Fitting a nanobody to a bacterial DUF4313 protein

How does a binder grip a surface where greasy leucines and prolines lie beside charged side chains and exposed backbone? It has to cover the nonpolar groups without stranding the polar ones away from water. That is the problem a bacterial DUF4313 domain-containing protein sets for our nanobody. All structures and binding effects here are model predictions, and experiments might show otherwise.

The target: MKKHLEMESRFSGKVTLELEINSYMDNNRLYIGLVEVGGEYPEPFADLTVNISAPCPDYCGYVDTNNCPELEGFIEKHGLGEFTGLMGGSGFCSYPLYLFNPEKLREAAPEDMELFERTVMGITPERQKEERRAL

The starting nanobody: QLQLVETGGGLVKPGGSLRLSCVVSGFTVSDGLMAWVRQAPGKELEWVSSILAKFGLTYYEDSVKGRFTISTDNAKNTLYLQMSSLKPEDTAVYYCARESLDDSDDPYDHWGQGTQVTVSS

In silico complex, binder last:
Amino acid sequence: MKKHLEMESRFSGKVTLELEINSYMDNNRLYIGLVEVGGEYPEPFADLTVNISAPCPDYCGYVDTNNCPELEGFIEKHGLGEFTGLMGGSGFCSYPLYLFNPEKLREAAPEDMELFERTVMGITPERQKEERRAL
Amino acid sequence: QLQLVETGGGLVKPGGSLRLSCVVSGFTVSDGLMAWVRQAPGKELEWVSSILAKFGLTYYEDSVKGRFTISTDNAKNTLYLQMSSLKPEDTAVYYCARESLDDSDDPYDHWGQGTQVTVSS
Repeated sequence: MKKHLEMESRFSGKVTLELEINSYMDNNRLYIGLVEVGGEYPEPFADLTVNISAPCPDYCGYVDTNNCPELEGFIEKHGLGEFTGLMGGSGFCSYPLYLFNPEKLREAAPEDMELFERTVMGITPERQKEERRAL
Repeated sequence: QLQLVETGGGLVKPGGSLRLSCVVSGFTVSDGLMAWVRQAPGKELEWVSSILAKFGLTYYEDSVKGRFTISTDNAKNTLYLQMSSLKPEDTAVYYCARESLDDSDDPYDHWGQGTQVTVSS
């Protein structure tokens, strides 16, 4: 069952979100989307990540602050990840590179995250714990 | 201003080990995404390993995984590549580089001059 995560949006006020975790089709990078819940249907709210050509290490993602500046505060509030200090460029825009916390992502969207790690990363929960310690 | 100086290359027999060093000036190694790349004679550049040292994150090309270890010594502002179980196909000039984080055609924005590694009977 997905965790409900609250965000204060400049345009929508307080919204209740769930994470959608998947991979980008063209390069299998981590995709994180935000889905608004609490209405009759779940509705797409925003993409948390953006897929730019700059290098993106495993479990990292560029955050779409150009379209939604509140995303950095949302990530920090819920402990989802940490800013690396690095910015990636695409055209005239810059995007902060975040290192996401796999345990927090699994807590928030356990089925999505297991599928992503098993199919895209080739990692089981036991192998993932071992690799995280080694890094 | 920014300088990367590789050392530690040499001639070694198959199964041997070498440690490459890259002394960096003008930039703090833990502030970037640093890499080792190599070029064998007549071949294209090949990415070997990367490190995001601030977070202790390391990445390896499949053919070197388990044999090579990338690391930093932040006090000396130095990047290392510990190579073990060396094979003739590891013969190349090894470069220390900083990965480019923009959409330029060049995946690396700064390079060292390289150090030769030769693995031969």

Numbering runs sequentially along each chain, not by an antibody scheme. Each trial alters the reference, meaning the best nanobody so far, and is compared with it.

1. Binder F55, in CDR2, rests against target E82, T84 and L99. With F to G at position 55, does binding go up, down or stay flat? Result: Sharply down, in the prediction. No reliable bound arrangement emerges, probably because glycine leaves this patch uncovered and loosens the loop. We keep F55.

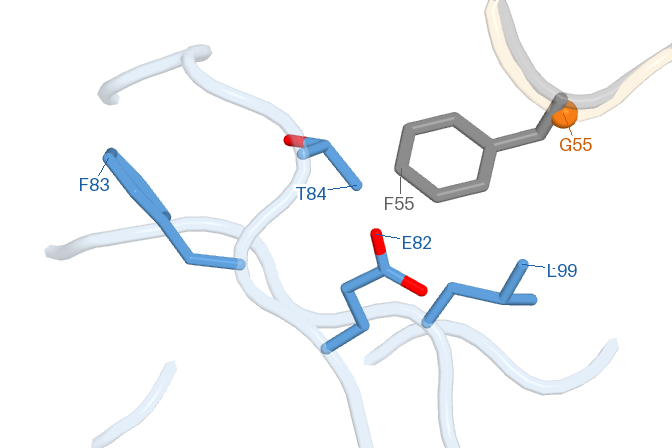
F to G at position 55, laid onto the reference pose, with the old residue gray, the new orange, and target E82, T84 and L99 blue. In every panel, a dashed line is a polar contact in that particular model; the description keeps to bonds found in a majority of the models.

2. Binder D103, in CDR3, hydrogen-bonds to the backbone of target G91. Is binding impaired by D to Y at position 103? Result: Yes, predicted binding is impaired. The tyrosine lies against target G89, S90 and G91, and binder L101 reaches target M87, but the hydrogen bond disappears. This stretch seems to prefer a small polar partner to extra packing, and D103 stays.

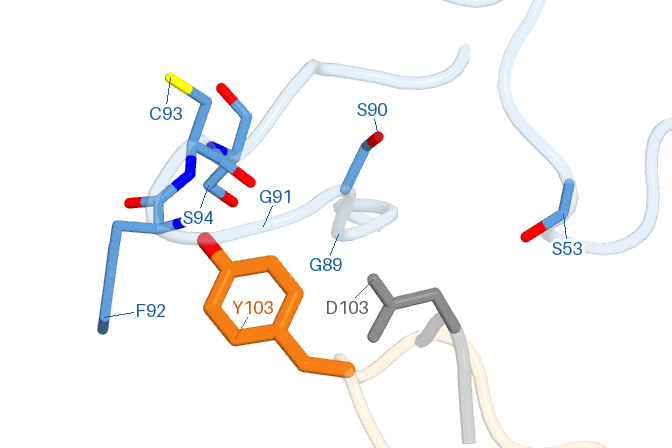
D to Y at position 103, beside target G89, S90 and G91.

3. Binder L52, in CDR2, contacts target T84. Good or bad for binding: L to Y at position 52? Result: Neither, as modelled. Tyrosine keeps that contact, hydrogen-bonds to the T84 backbone and reaches target L86. Binder Y59 also bonds to the backbone of target D58, but binder F55 loses target L99. Gains and losses may cancel, and the reference stands.

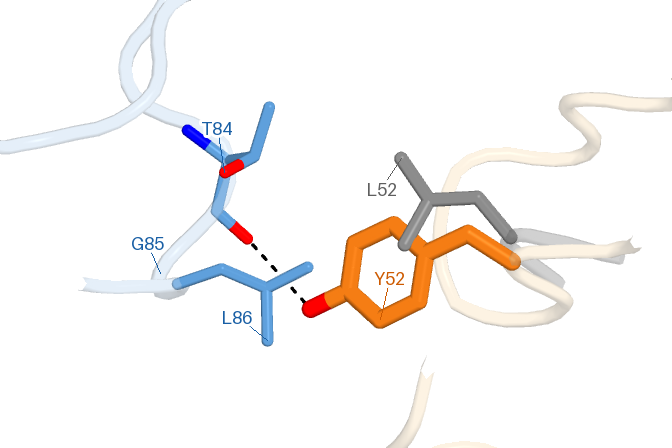
L to Y at position 52, beside target T84, G85 and L86.

4. Binder F55 covers target E82, T84 and L99, while S100 in CDR3 grazes target P55. Should F to T at position 55 and S to G at position 100 go into affinity maturation? Result: No; they are predicted to undermine binding badly. The complex becomes uncertain. Threonine may be too small and polar for the patch, though a more flexible CDR3 could also be responsible.

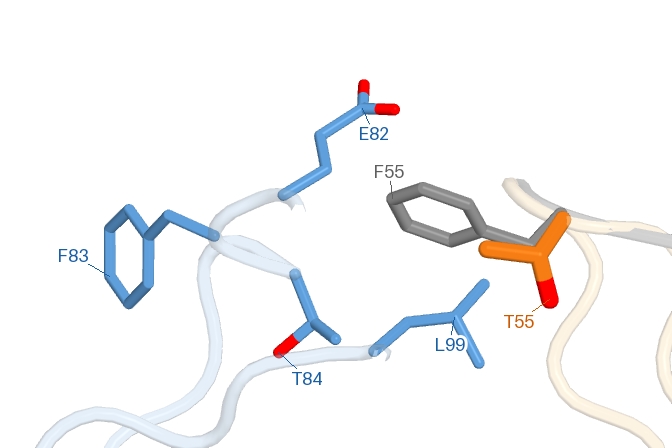
F to T at position 55, laid onto the reference pose near target E82, T84 and L99.

5. Binder G32, in CDR1, only brushes target L86. What does G to F at position 32 do to affinity? Result: Nothing discernible in the prediction. Binder L101 gains contact with target M87, and binder D103 a backbone hydrogen bond with target G89. The ring itself hardly meets L86, so it probably buries little. We keep glycine.

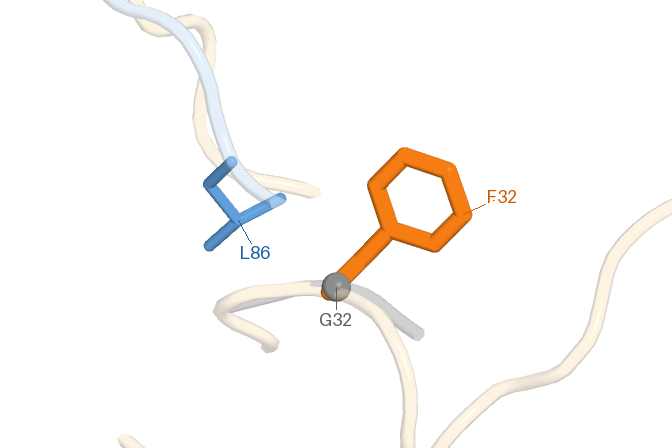
G to F at position 32 near target L86, with the old binder laid onto the new pose.

6. Binder L57, in CDR2, touches target L99 and L135. In CDR3, D102 skims target A54 and G89, and D103 bonds to target G91. Do L to W at position 57, D to S at position 102 and D to L at position 103 damage binding? Result: They do; modelled binding suffers greatly. No convincing complex forms. Crowding by tryptophan or loss of the aspartate's hydrogen bond could contribute, and we discard all three.

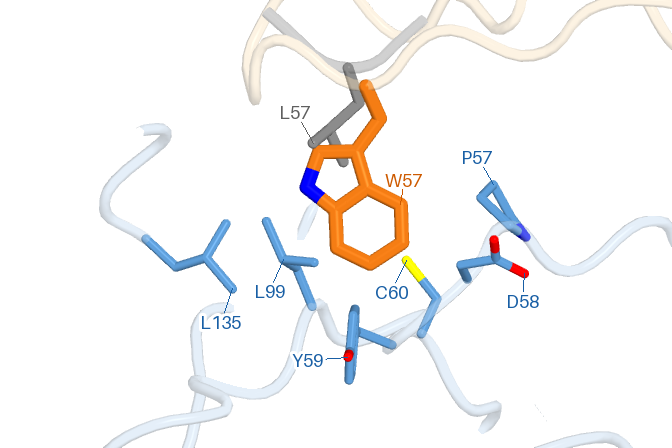
L to W at position 57, among target P57, D58, L99 and L135.

7. Binder D102 lies at the fringe of target A54 and G89. Up, down or flat for D to Q at position 102? Result: Flat, by prediction. Glutamine stays equally peripheral, suggesting that this charge matters little. Binder D103 trades its bond to target G91 for a backbone bond to target G89. The reference is unchanged.

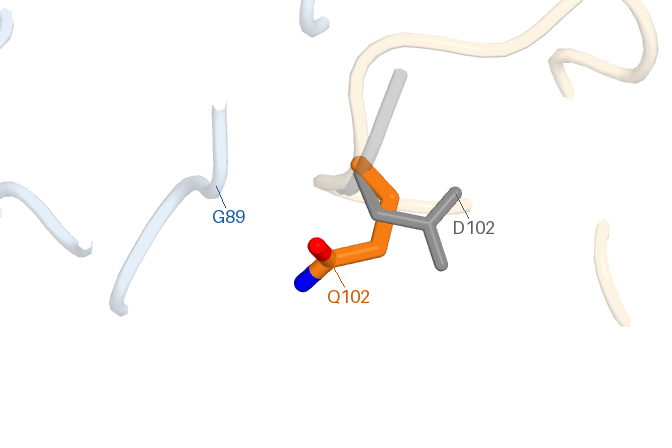
D to Q at position 102, near target G89.

8. Binder L33, in CDR1, sits against target P57. Does L to W at position 33 impair binding? Result: Yes, severely, in the model. The nanobody has no dependable placement, perhaps because the broad indole cannot fit where leucine does. L33 stays.

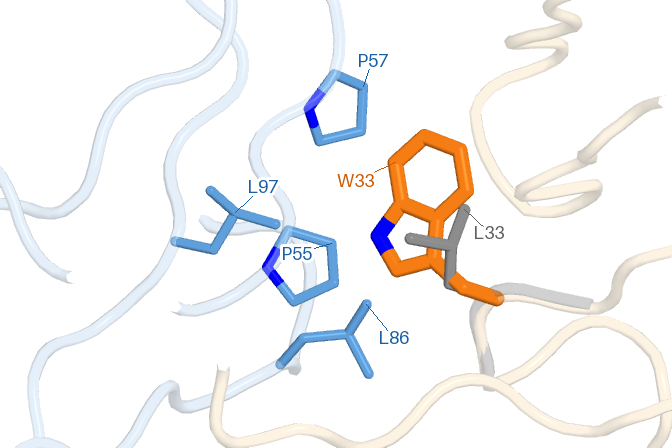
L to W at position 33, laid onto the reference pose near target P55, P57, L86 and L97.

9. Binder L101, in CDR3, nestles against target P55 and L86, its backbone hydrogen-bonded to that of target G89. Is L to F at position 101 good or bad for binding? Result: Good, the model predicts. Phenylalanine preserves these contacts, and binder K54 gains a hydrogen bond to the backbone of target T84. The larger ring plausibly fills this nonpolar space better. This variant becomes the reference.

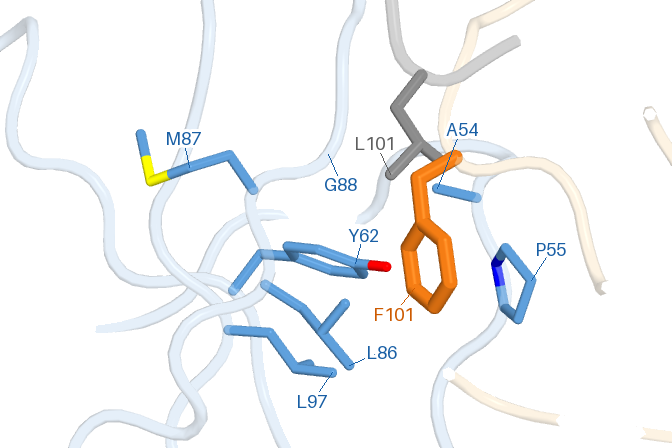
L to F at position 101, among target P55, Y62, L86 and L97.

10. Binder L33 meets target P57, while binder D103 now touches target G89 and S90 and bonds to G91. Do L to V at position 33 and D to L at position 103 belong in affinity maturation? Result: No; expected binding is far weaker. The binding geometry is unresolved. Valine may fall short of the proline, and leucine's side chain cannot hydrogen-bond, but we cannot separate the effects.

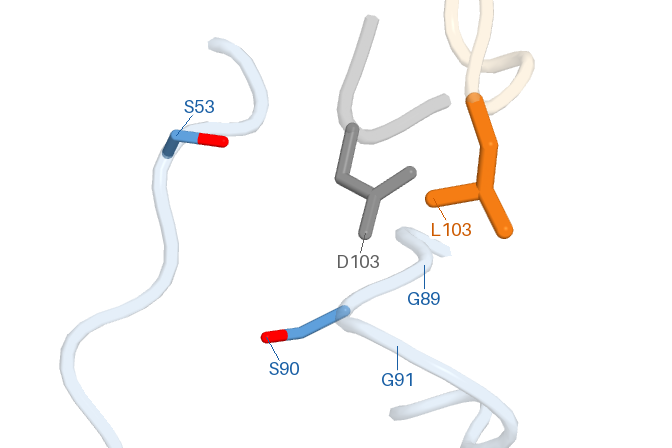
D to L at position 103, beside target G89, S90 and G91.

11. Binder L33 contacts target P57, binder F101 engages target P55, L86 and G89, and P107 in CDR3 has no consistent partner. How does affinity respond to L to Y at position 33, F to A at position 101 and P to M at position 107? Result: Computed affinity drops steeply. No trustworthy complex remains. Tyrosine may crowd one spot while alanine empties another, and we keep the reference.

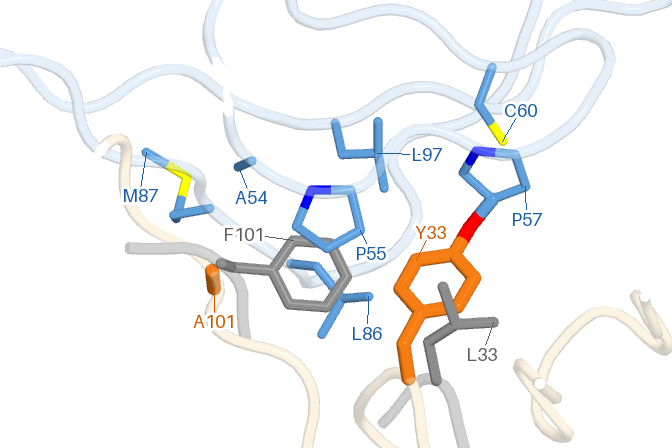
F to A at position 101 and L to Y at position 33, near target P55, P57, L86 and L97.

12. Binder T28 in CDR1, like P107 and Y108 in CDR3, makes no lasting target contact. Do T to D at position 28, P to Y at position 107 and Y to F at position 108 damage binding? Result: They do; predicted binding suffers. The nanobody shifts and Y107 meets target A134, while D28 and F108 stay unengaged. Losing proline's constraint on CDR3 is one possibility, but the contacts do not explain the decline. This set is dropped.

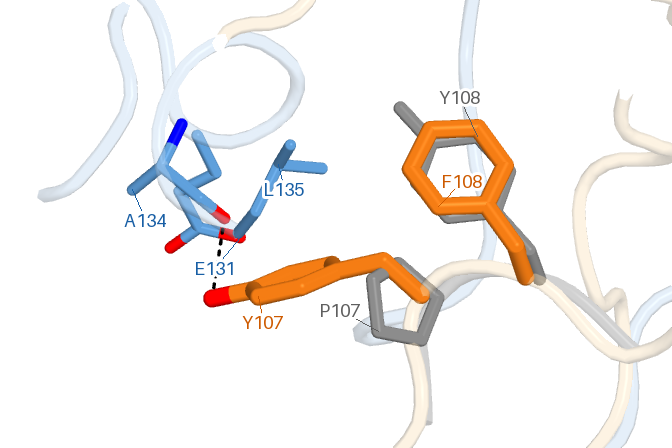
P to Y at position 107 and Y to F at position 108, near target E131, A134 and L135.

13. Binder Y59, in CDR2, lies over target P57 and D58, and E99 in CDR3 just reaches target P55. Up, down or flat for Y to I at position 59 with E to W at position 99? Result: Far down, as computed. The model cannot place the nanobody securely. Lost ring packing against proline or tryptophan's bulk might explain it, and neither replacement is kept.

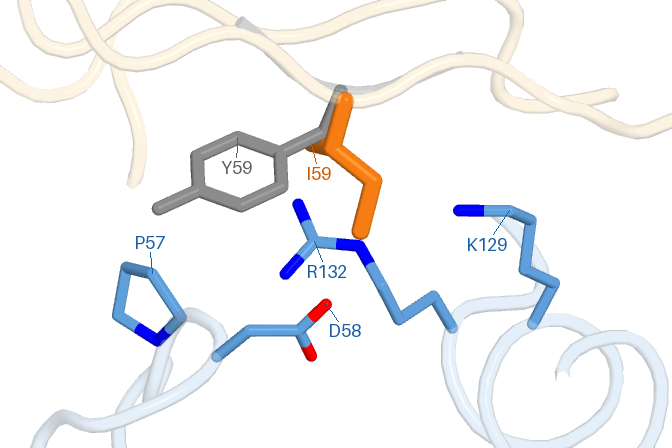
Y to I at position 59, laid onto the reference pose near target P57, D58 and R132.

14. Binder G32 grazes target L86, binder L57 contacts target L99, and binder Y108 has no regular partner. Is binding impaired by G to N at position 32, L to E at position 57 and Y to F at position 108? Result: Not at all; predicted binding is enhanced. The pose shifts, with F108 meeting target L135 and binder F101 reaching target L97. N32 still grazes L86, and E57 still contacts L99. Added nonpolar burial may help, though no single replacement can take the credit, and F108 also appears in the losing set of trial 12. All three enter the reference.

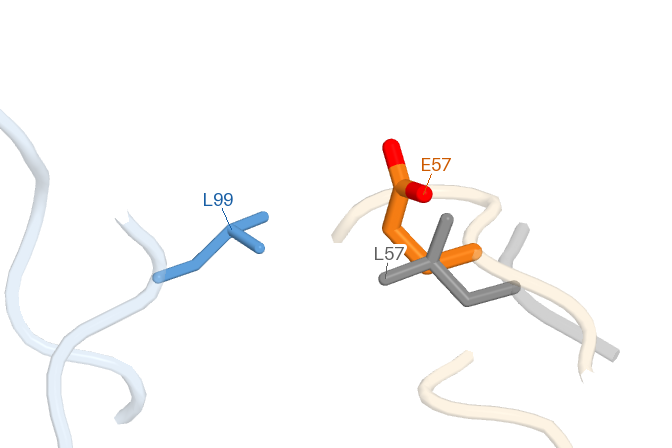
L to E at position 57, beside target L99.

15. Binder N32 skims target L86, while binder D103 touches target S90 and bonds to G91. Good or bad: N to T at position 32 with D to N at position 103? Result: Very bad for modelled binding. No clear bound pose survives. Neutral asparagine may accept a backbone hydrogen bond less well than aspartate, or branched threonine may distort CDR1. The reference stands.

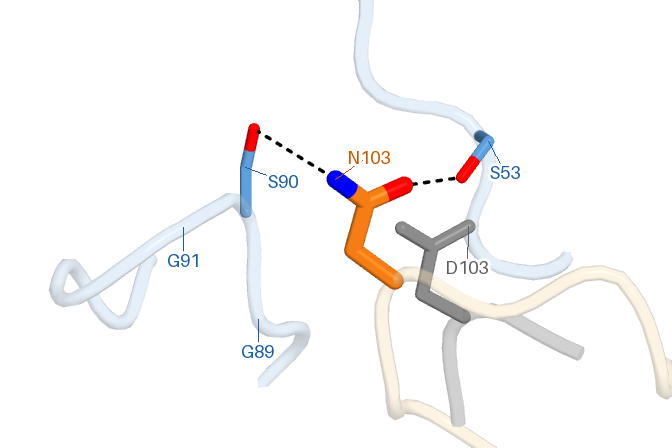
D to N at position 103, beside target G89, S90 and G91.

16. Binder F55 rests on target E82, T84 and L99, and binder E99 on target P55. Should F to L at position 55 and E to Y at position 99 go into affinity maturation? Result: Yes; together they are predicted to boost binding. L55 holds the same patch, and Y99 touches both P55 and target L135. As the nanobody shifts, its L52 gains target T84 and its F101 loses target Y62 and L97. Leucine apparently supplies enough nonpolar bulk, while tyrosine may bridge two parts of the site. Both are kept, with their separate effects unknown.

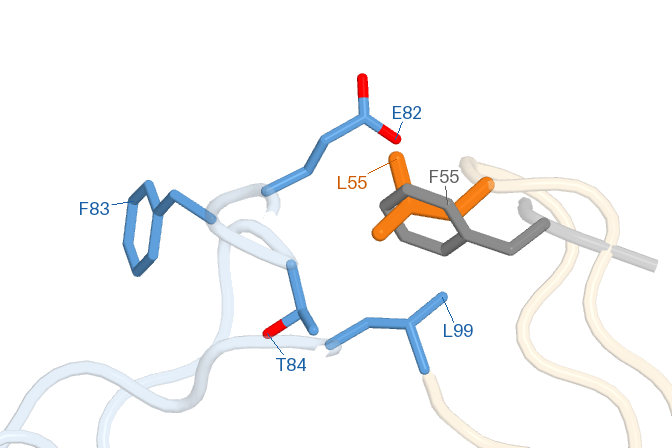
F to L at position 55, beside target E82, T84 and L99.

The best design overall comes from trial 16. It carries N32, L55, E57, Y99, F101 and F108, and is predicted to bind far better than the start, with a confidently modelled interface.

Its sequence: QLQLVETGGGLVKPGGSLRLSCVVSGFTVSDNLMAWVRQAPGKELEWVSSILAKLGETYYEDSVKGRFTISTDNAKNTLYLQMSSLKPEDTAVYYCARYSFDDSDDPFDHWGQGTQVTVSS

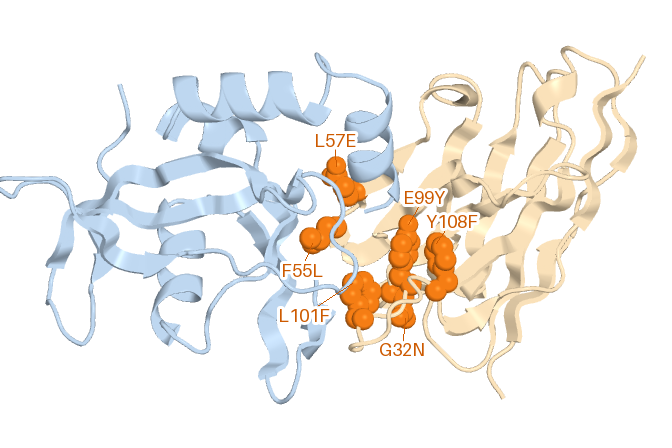
The final complex, with the target pale blue, the binder pale orange, and side chains that differ from the start as orange spheres.

So what does this target want? The predictions favor nonpolar packing alongside hydrogen bonds to its glycine-rich stretch. In CDR3, that means phenylalanine at 101, the only replacement to help on its own, covering target P55 and L86 and pairing with the G89 backbone. It also means aspartate at 103, bonded to target G91.

Around these, the predictions favor binder L33 and Y59 against target P57, and a substantial hydrophobic side chain, leucine or phenylalanine, at binder position 55 over target E82, T84 and L99. Binder L52 on target T84 and framework W47 on target R133 extend the interface. Aromatic Y99 and F108, like N32 and E57, have support only as parts of combinations.

The predictions argue against glycine at binder position 55, tryptophan at 33 and tyrosine at 103, and every combination that replaces L33 or D103 also fares much worse. Extra contacts alone do not ensure better predicted binding, especially when they cost an existing interaction.